Nanobody variants against a bacterial KTSC domain-containing protein

Target, a bacterial KTSC domain-containing protein: MQRENVVSSSLDSVGYDMDNRVLEIAFRNGTVYHYLNVPQQTWAQLMRAPSKGRYFDRAIRERYPFRRVEGG

Starting nanobody, numbered sequentially: QLQLVESGGGLVQAGGSMRLSCAASGFDDNAWMGWHRQAPGKQRELVAKIFGDYAYYDDSVKGRFTISRDNTKNTVYLQMNSLKVEDTAVYYCAATRLYFGEEYTYWGQGTQVTVSS

Here is the predicted structure of the unmutated complex.
């Protein structure tokens, strides 16, 4: 999945698979996670948010099932 | 602080049924909740987990076990049917939270399930 780099203290880059509704987050600590069943509107709002870390924390973190990428 | 308290374990004959309960306190509803088990001499293994409407089962229990959650009571259940001697284990309730790339798993104290022939 292609990711865009973002300006955030906690998030490194963000990708989105529209067909499967999968949000991919690379965190600054080097881990990568998939969030499942994430609507396109939620991804779009994340990418437009003034603070992506705050938006992620409020609207995404533990609101959607998550799994680790590469061995997770 | 998140705390998990299991109940419902005990002795049951093979082919029987049993329901385990896990009461969570200090918990918001934003974590994978689930059951793991550890048989004598074996590693702890995932049995089932639930996040909202999404449930996952280990292949060894599919069709026999059902995980569910009562949102009003903050309680997770494991209904175990068609029990086998190999299901004998200590069953642990677990909650897994993810904070910006770091996973934290919280465990209950465990409840013994013994399936006799």
């Amino acid at each position: 999945m292609q990711r865009e780099n973002v300006v955030s203290s906690s998030l490194d880059s963000v990708g989105y698979d529209m067909d499967n509704r999968v949000l991919e987050i690379a965190f600054r600590n080097g881990t990568v996670y998939h969030y499942l069943n994430v609507p396109q509107q939620t991804w779009a709002q994340l990418m437009r948010a003034p603070s992506k870390g705050r938006y992620f924390d409020r609207a995404i973190r533990e609101r959607y099932p998550f799994r680790r990428v590469e061995g997770g | 602080q998140l705390q998990l308290v299991e109940s419902g374990g005990g002795l049951v004959q093979a082919g029987g049924s049993m329901r385990l309960s896990c009461a969570a306190s200090g918990f918001d509803d934003n974590a994978w909740m689930g059951w793991h088990r550890q048989a004598p001499g074996k590693q702890r293994e995932l049995v089932a987990k639930i996040f909202g409407d999404y449930a996952y089962y280990d292949d060894s229990v599919k069709g026999r076990f059902t995980i569910s959650r009562d949102n009003t009571k903050n309680t997770v259940y494991l209904q175990m049917n068609s029990l086998k001697v190999e299901d004998t284990a200590v069953y642990y309730c677990a909650a897994t939270r993810l904070y910006f790339g770091e996973e934290y798993t919280y465990w209950g104290q465990g409840t013994q399930v013994t399936v006799s022939s």

All structures and binding effects here are computed predictions, not experimental measurements.

1. What does Leu98Val, in the nanobody's CDR3, do to the starting design? Prediction: The variant ranks far lower. Leu98 rests against the target's Tyr33, Tyr35 and Phe66, and with valine no reliable complex emerges. A shorter, β-branched side chain probably fits this aromatic patch poorly.

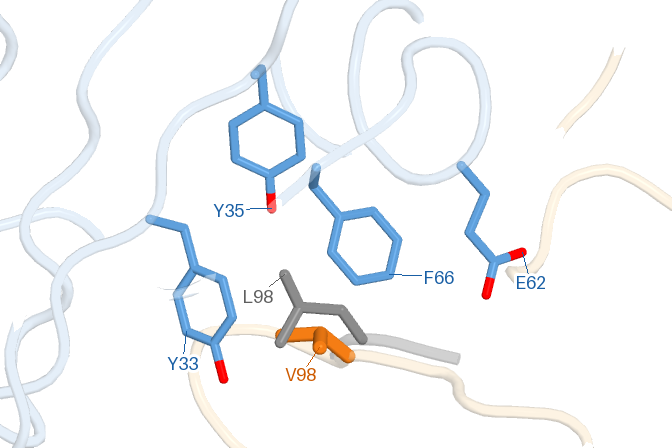
Leu98Val, with the old side chain gray, the new one orange, and target Tyr33, Tyr35, Glu62 and Phe66 blue. Here and below, any dashes link polar atoms that lie close in one sampled model; some don't hold up in repeat predictions, and the text doesn't count them.

2. How does Gly101Arg, also in CDR3, fare? Prediction: It is expected to diminish binding sharply. The Gly101 backbone hydrogen-bonds to target Asn29 and Thr31, whereas the variant's placement is uncertain. So close an approach may leave no room for arginine.

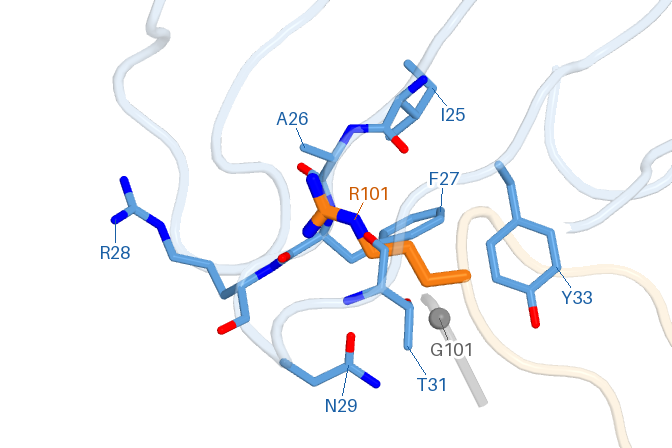
Gly101Arg overlaid on the earlier pose, near target Phe27, Asn29 and Thr31.

3. What follows from pairing Phe51Val in CDR2 with Glu103Tyr in CDR3? Prediction: Computed affinity is much lower. Phe51 lies along target residues Arg63 to Phe66, and Glu103 hydrogen-bonds to target Tyr33. Valine offers less surface and tyrosine removes the carboxylate, but without a dependable structure neither can be singled out.

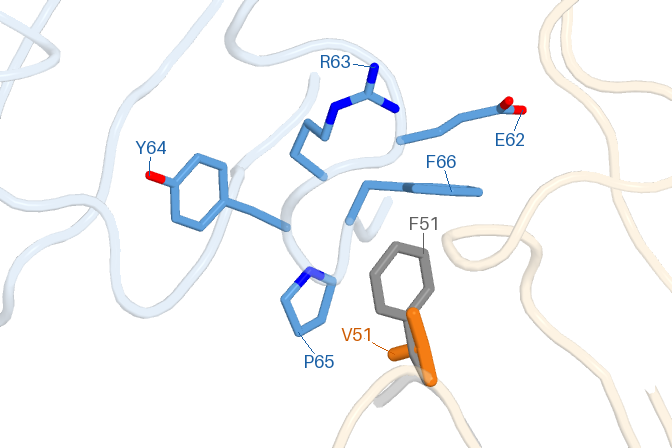
Phe51Val superimposed on the earlier pose, beside target Glu62 through Phe66.

4. What is the effect of Phe51Met with Leu98Glu? Prediction: The pair ranks far lower, with no settled binding mode. Glutamate would bring a charge into the aromatic patch that leucine occupies, which is probably costly. Losing the Phe51 ring may also contribute.

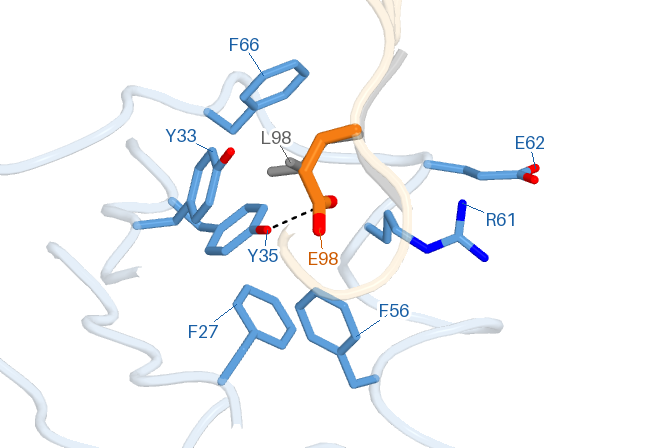
Leu98Glu among target residues including Tyr33, Tyr35 and Phe66.

5. How does Leu98Arg alone compare with the current lead, still the starting design? Prediction: It strongly destabilizes the modelled complex. Arginine's contacts cannot be assigned reliably, but target Tyr33, Tyr35 and Phe66 seem to prefer leucine's nonpolar shape to a long, charged chain.

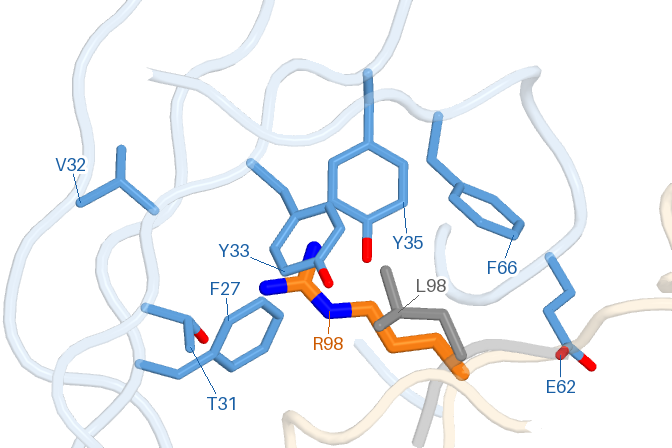
Leu98Arg laid onto the earlier pose, near target Tyr33, Tyr35 and Phe66.

6. What happens when Asn30Arg in CDR1 accompanies Phe51Glu? Prediction: The variant ranks much lower, and its position on the target is unresolved. Asn30 touches target Glu62, where a positive charge looks reasonable. Replacing the ring that covers target Pro65 and Phe66 with a carboxylate seems the likelier problem, though the substitutions are not separated.

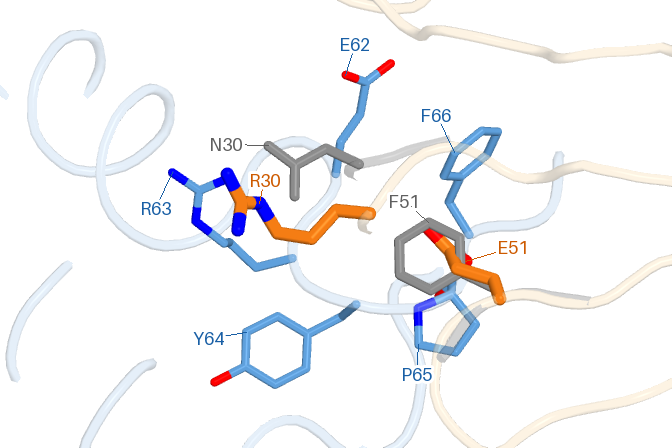
Phe51Glu and Asn30Arg on the earlier pose, with target Glu62 through Phe66.

7. Does Asn30Lys alter the ranking? Prediction: It is essentially neutral and is not kept. Like asparagine, lysine leans on target Glu62, and it forms no salt bridge. Elsewhere, Leu98 loses contact with target Tyr35, and Phe100 with target Leu11. Merely placing opposite charges near each other need not help.

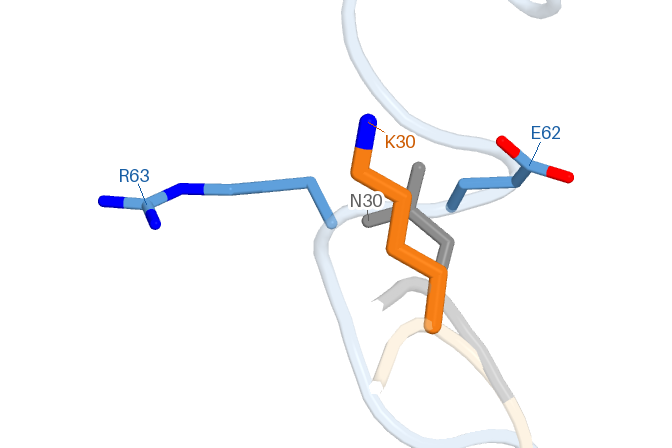
Asn30Lys beside target Glu62 and Arg63.

8. Where does Trp32Leu in CDR1, combined with Gly101Phe, rank? Prediction: It falls far below the current lead and yields no trustworthy structure. Trp32 covers target Pro65 and Phe66 and hydrogen-bonds to the latter's backbone. Leucine's side chain cannot make that bond, and phenylalanine may crowd target Asn29 and Thr31.

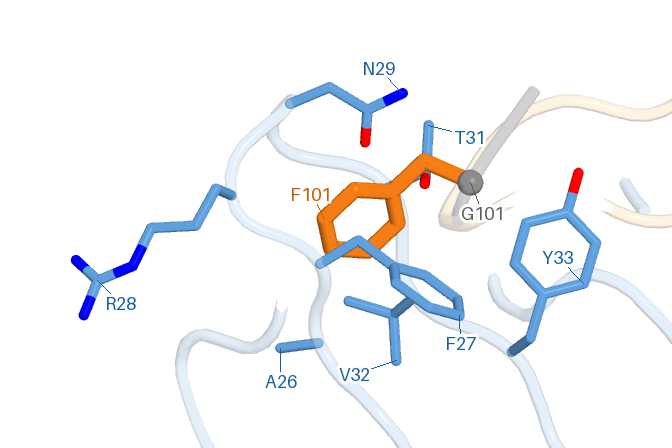
Gly101Phe overlaid on the earlier pose, near target Asn29, Thr31 and Tyr33.

9. What do two lysines, Trp32Lys and Tyr99Lys, do? Prediction: Modelled affinity drops steeply, and the binding geometry becomes uncertain. The tryptophan ring is gone, and in CDR3 a positive charge replaces the tyrosine lying against target Arg61. Lost packing, repulsion or both could be responsible.

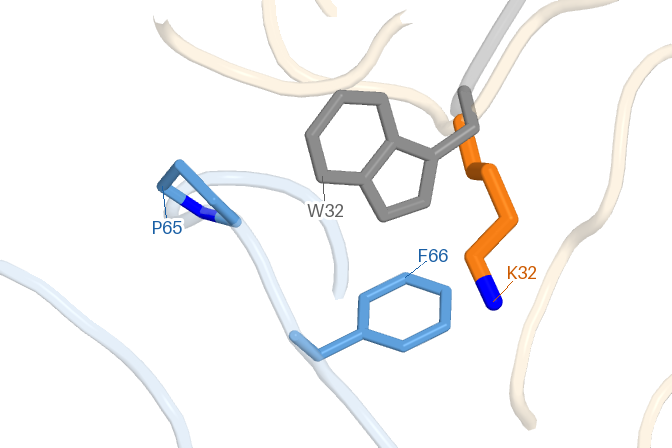
Trp32Lys with target Pro65 and Phe66.

10. What comes of adding a hydroxyl to CDR3 through Phe100Tyr? Prediction: The variant ranks higher and becomes the current lead. The ring keeps its contacts with target Ser10, Phe27, Phe56 and Asp57, and tyrosine adds a hydrogen bond to Asp57. That bond plausibly outweighs the contacts lost between this residue and target Leu11, and between Leu98 and target Tyr35.

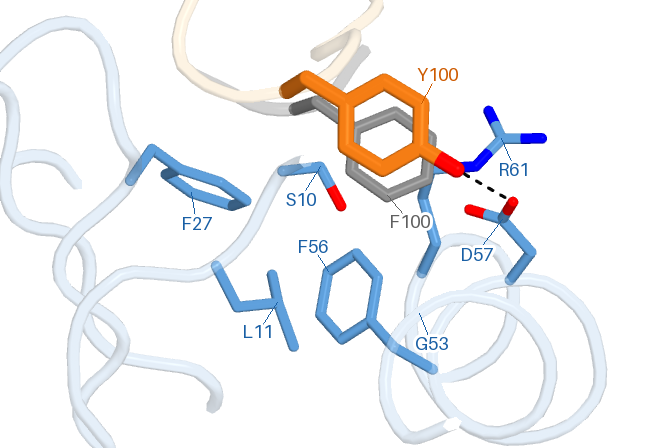
Phe100Tyr among target residues including Ser10, Phe27, Phe56 and Asp57.

11. How does the new lead respond to Tyr100Ile plus Gly101Tyr? Prediction: The pair is computed to be highly deleterious, leaving no credible arrangement of the complex. Isoleucine lacks both the ring and the hydroxyl that suit the site around target Asp57. Tyrosine at 101 may also obstruct the backbone's approach to target Asn29 and Thr31.

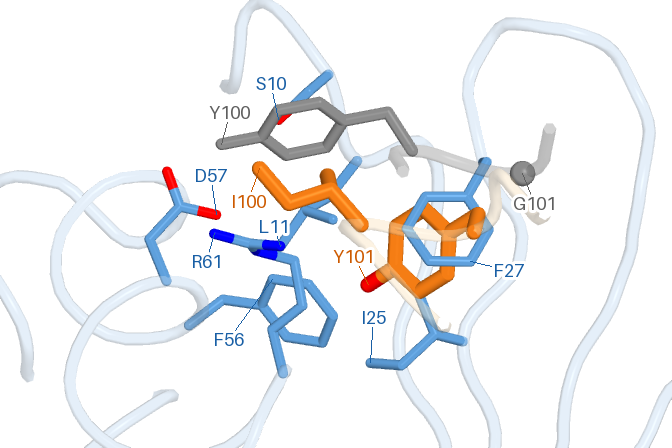
Tyr100Ile and Gly101Tyr on the earlier pose, near target Phe27, Phe56 and Asp57.

12. What if Asn30Lys is combined with Gly101Phe? Prediction: This variant ranks far lower and cannot be placed with confidence. In the current lead, Asn30 hydrogen-bonds to the backbone of target Glu62, a bond lysine might lose. Still, Asn30Lys alone is neutral in the starting design, so bulk at 101 is the likelier cause.

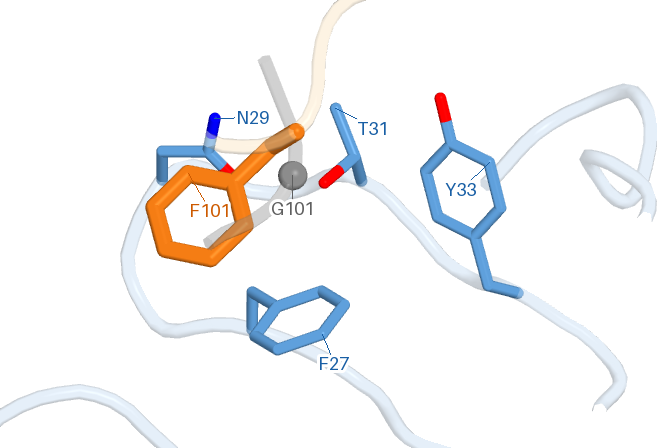
Gly101Phe with target Phe27, Asn29, Thr31 and Tyr33.

13. How do Asp28Ser in CDR1 and Tyr56Glu in CDR2 fare together? Prediction: They are expected to boost binding, and both are carried forward. Asp28 sits near the like-charged target Glu62, while serine makes no lasting contact. Tyr56 only grazes target Leu36, whereas glutamate forms a salt bridge with target Arg67. Less repulsion, new attraction or both may explain the gain.

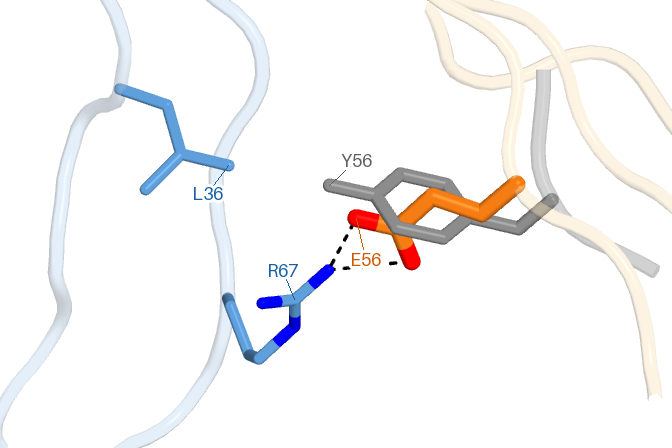
Tyr56Glu beside target Leu36 and Arg67.

14. What is the result of Glu103Ala? Prediction: Computed affinity is lower, so glutamate stays. Glu103 both rests against target Tyr33 and hydrogen-bonds to it, while alanine hardly reaches that residue. Glutamate's length and its ability to accept a hydrogen bond probably matter here.

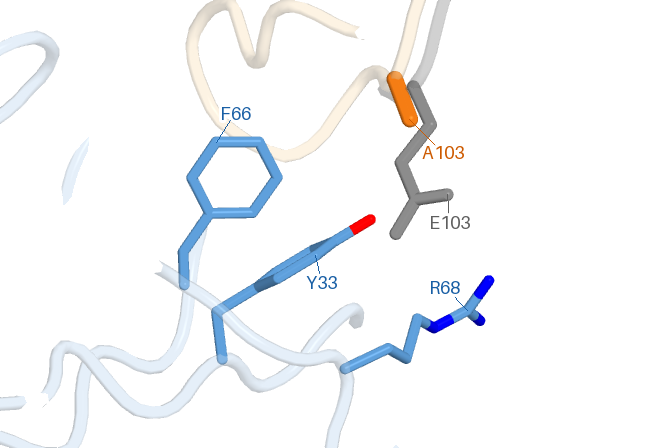
Glu103Ala with target Tyr33, Phe66 and Arg68.

15. How does Glu56Trp with Arg97Asn, in CDR3, compare? Prediction: It ranks lower than the current lead. The salt bridges from Glu56 to target Arg67 and from Arg97 to target Glu62 both disappear. Tryptophan finds no steady partner, and asparagine just brushes target Phe66. The binder's Tyr54 also shifts from target Leu36 to Asn37, and Phe51 loses target Phe66. The missing charge pairs are a likely cause, though their separate shares are unknown.

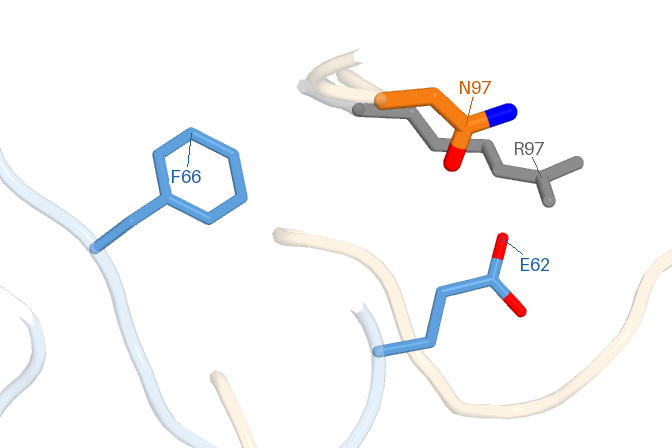
Arg97Asn near target Glu62 and Phe66.

16. What does Leu98Val do in the current lead? Prediction: It again ranks far lower. This time the model shows valine still touching target Tyr33 and Phe66, but the binder's Glu103 loses its hydrogen bond and packing with Tyr33. Leucine may therefore help position the rest of CDR3.

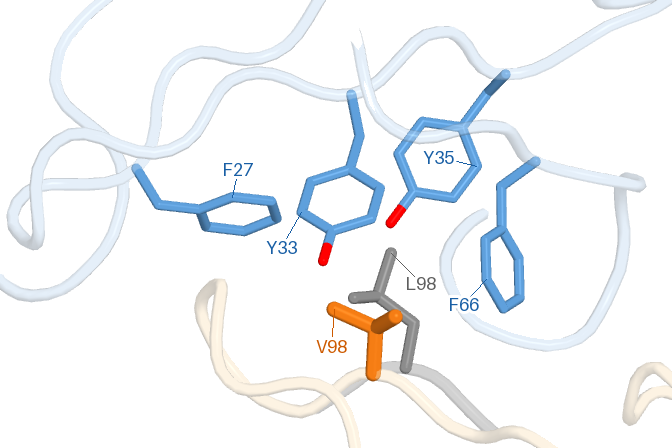
Leu98Val with target Phe27, Tyr33, Tyr35 and Phe66.

17. What follows from Asp29Gly in CDR1 together with Tyr99Gln? Prediction: Modelled affinity is higher, and this variant becomes the current lead. Gln99 hydrogen-bonds to target Arg61, where tyrosine only packed. Binder residue 29 scarcely touches target Glu62 in either form, and Asn30 no longer packs against that glutamate. The new bond may help, as may removing a negative charge near Glu62.

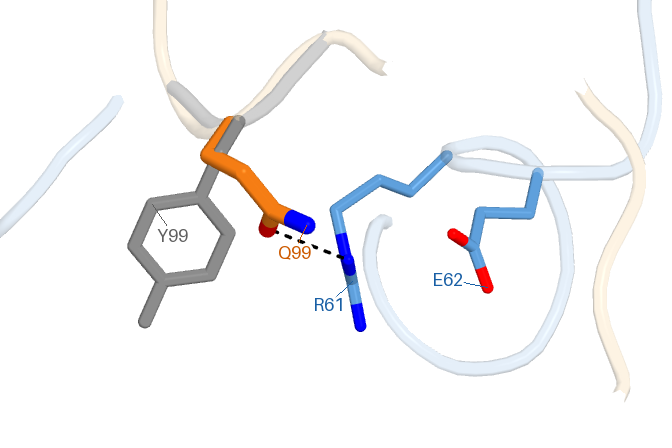
Tyr99Gln beside target Arg61 and Glu62.

18. What do Asp53Ser in CDR2 and Tyr104Leu in CDR3 change? Prediction: The ranking is about the same, and neither is kept. Neither position holds a steady contact with the target before or after, which probably explains the tolerance.

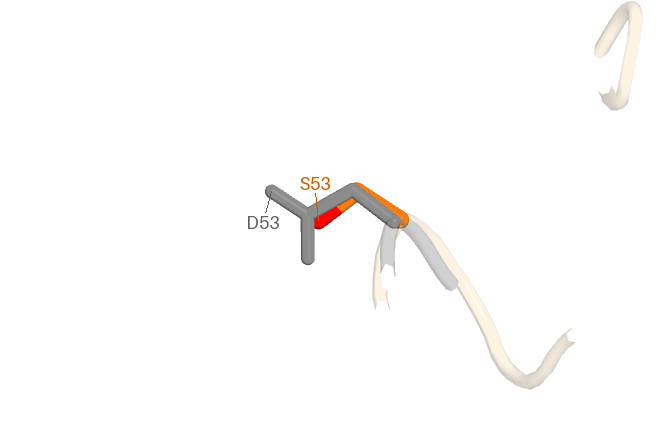
Asp53Ser, with no target residue close enough to draw.

The best design is variant 17, which carries Asp28Ser, Asp29Gly, Tyr56Glu, Tyr99Gln and Phe100Tyr. It ranks far higher than the start, and its interface is predicted with confidence.

Its sequence: QLQLVESGGGLVQAGGSMRLSCAASGFSGNAWMGWHRQAPGKQRELVAKIFGDYAEYDDSVKGRFTISRDNTKNTVYLQMNSLKVEDTAVYYCAATRLQYGEEYTYWGQGTQVTVSS

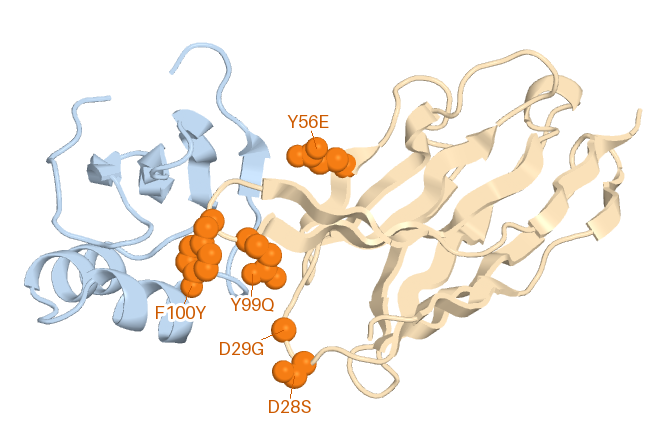
The final complex, with the target pale blue, the binder pale orange and side chains that differ from the start as orange spheres.

The predictions favor a binder with a closely fitted nonpolar center: Leu98 against target Tyr33 and Phe66, and Trp32 and Phe51 over target Pro65 and Phe66. The evidence is direct for leucine, while the two aromatics are replaced only in paired substitutions. Nearby, the predictions favor tyrosine at 100, which packs and bonds to target Asp57, and glycine at 101, whose backbone reaches target Asn29 and Thr31.

Around this center they favor matched polar partners: Glu56 for target Arg67, Arg97 for target Glu62, Glu103 for target Tyr33 and possibly Gln99 for target Arg61. Small uncharged residues appear to suit binder positions 28 and 29. The changes to avoid are valine or a charge at 98, bulk at 101, truncation at 103 and probably the loss of the aromatic rings at 32 and 51 or of the salt bridges.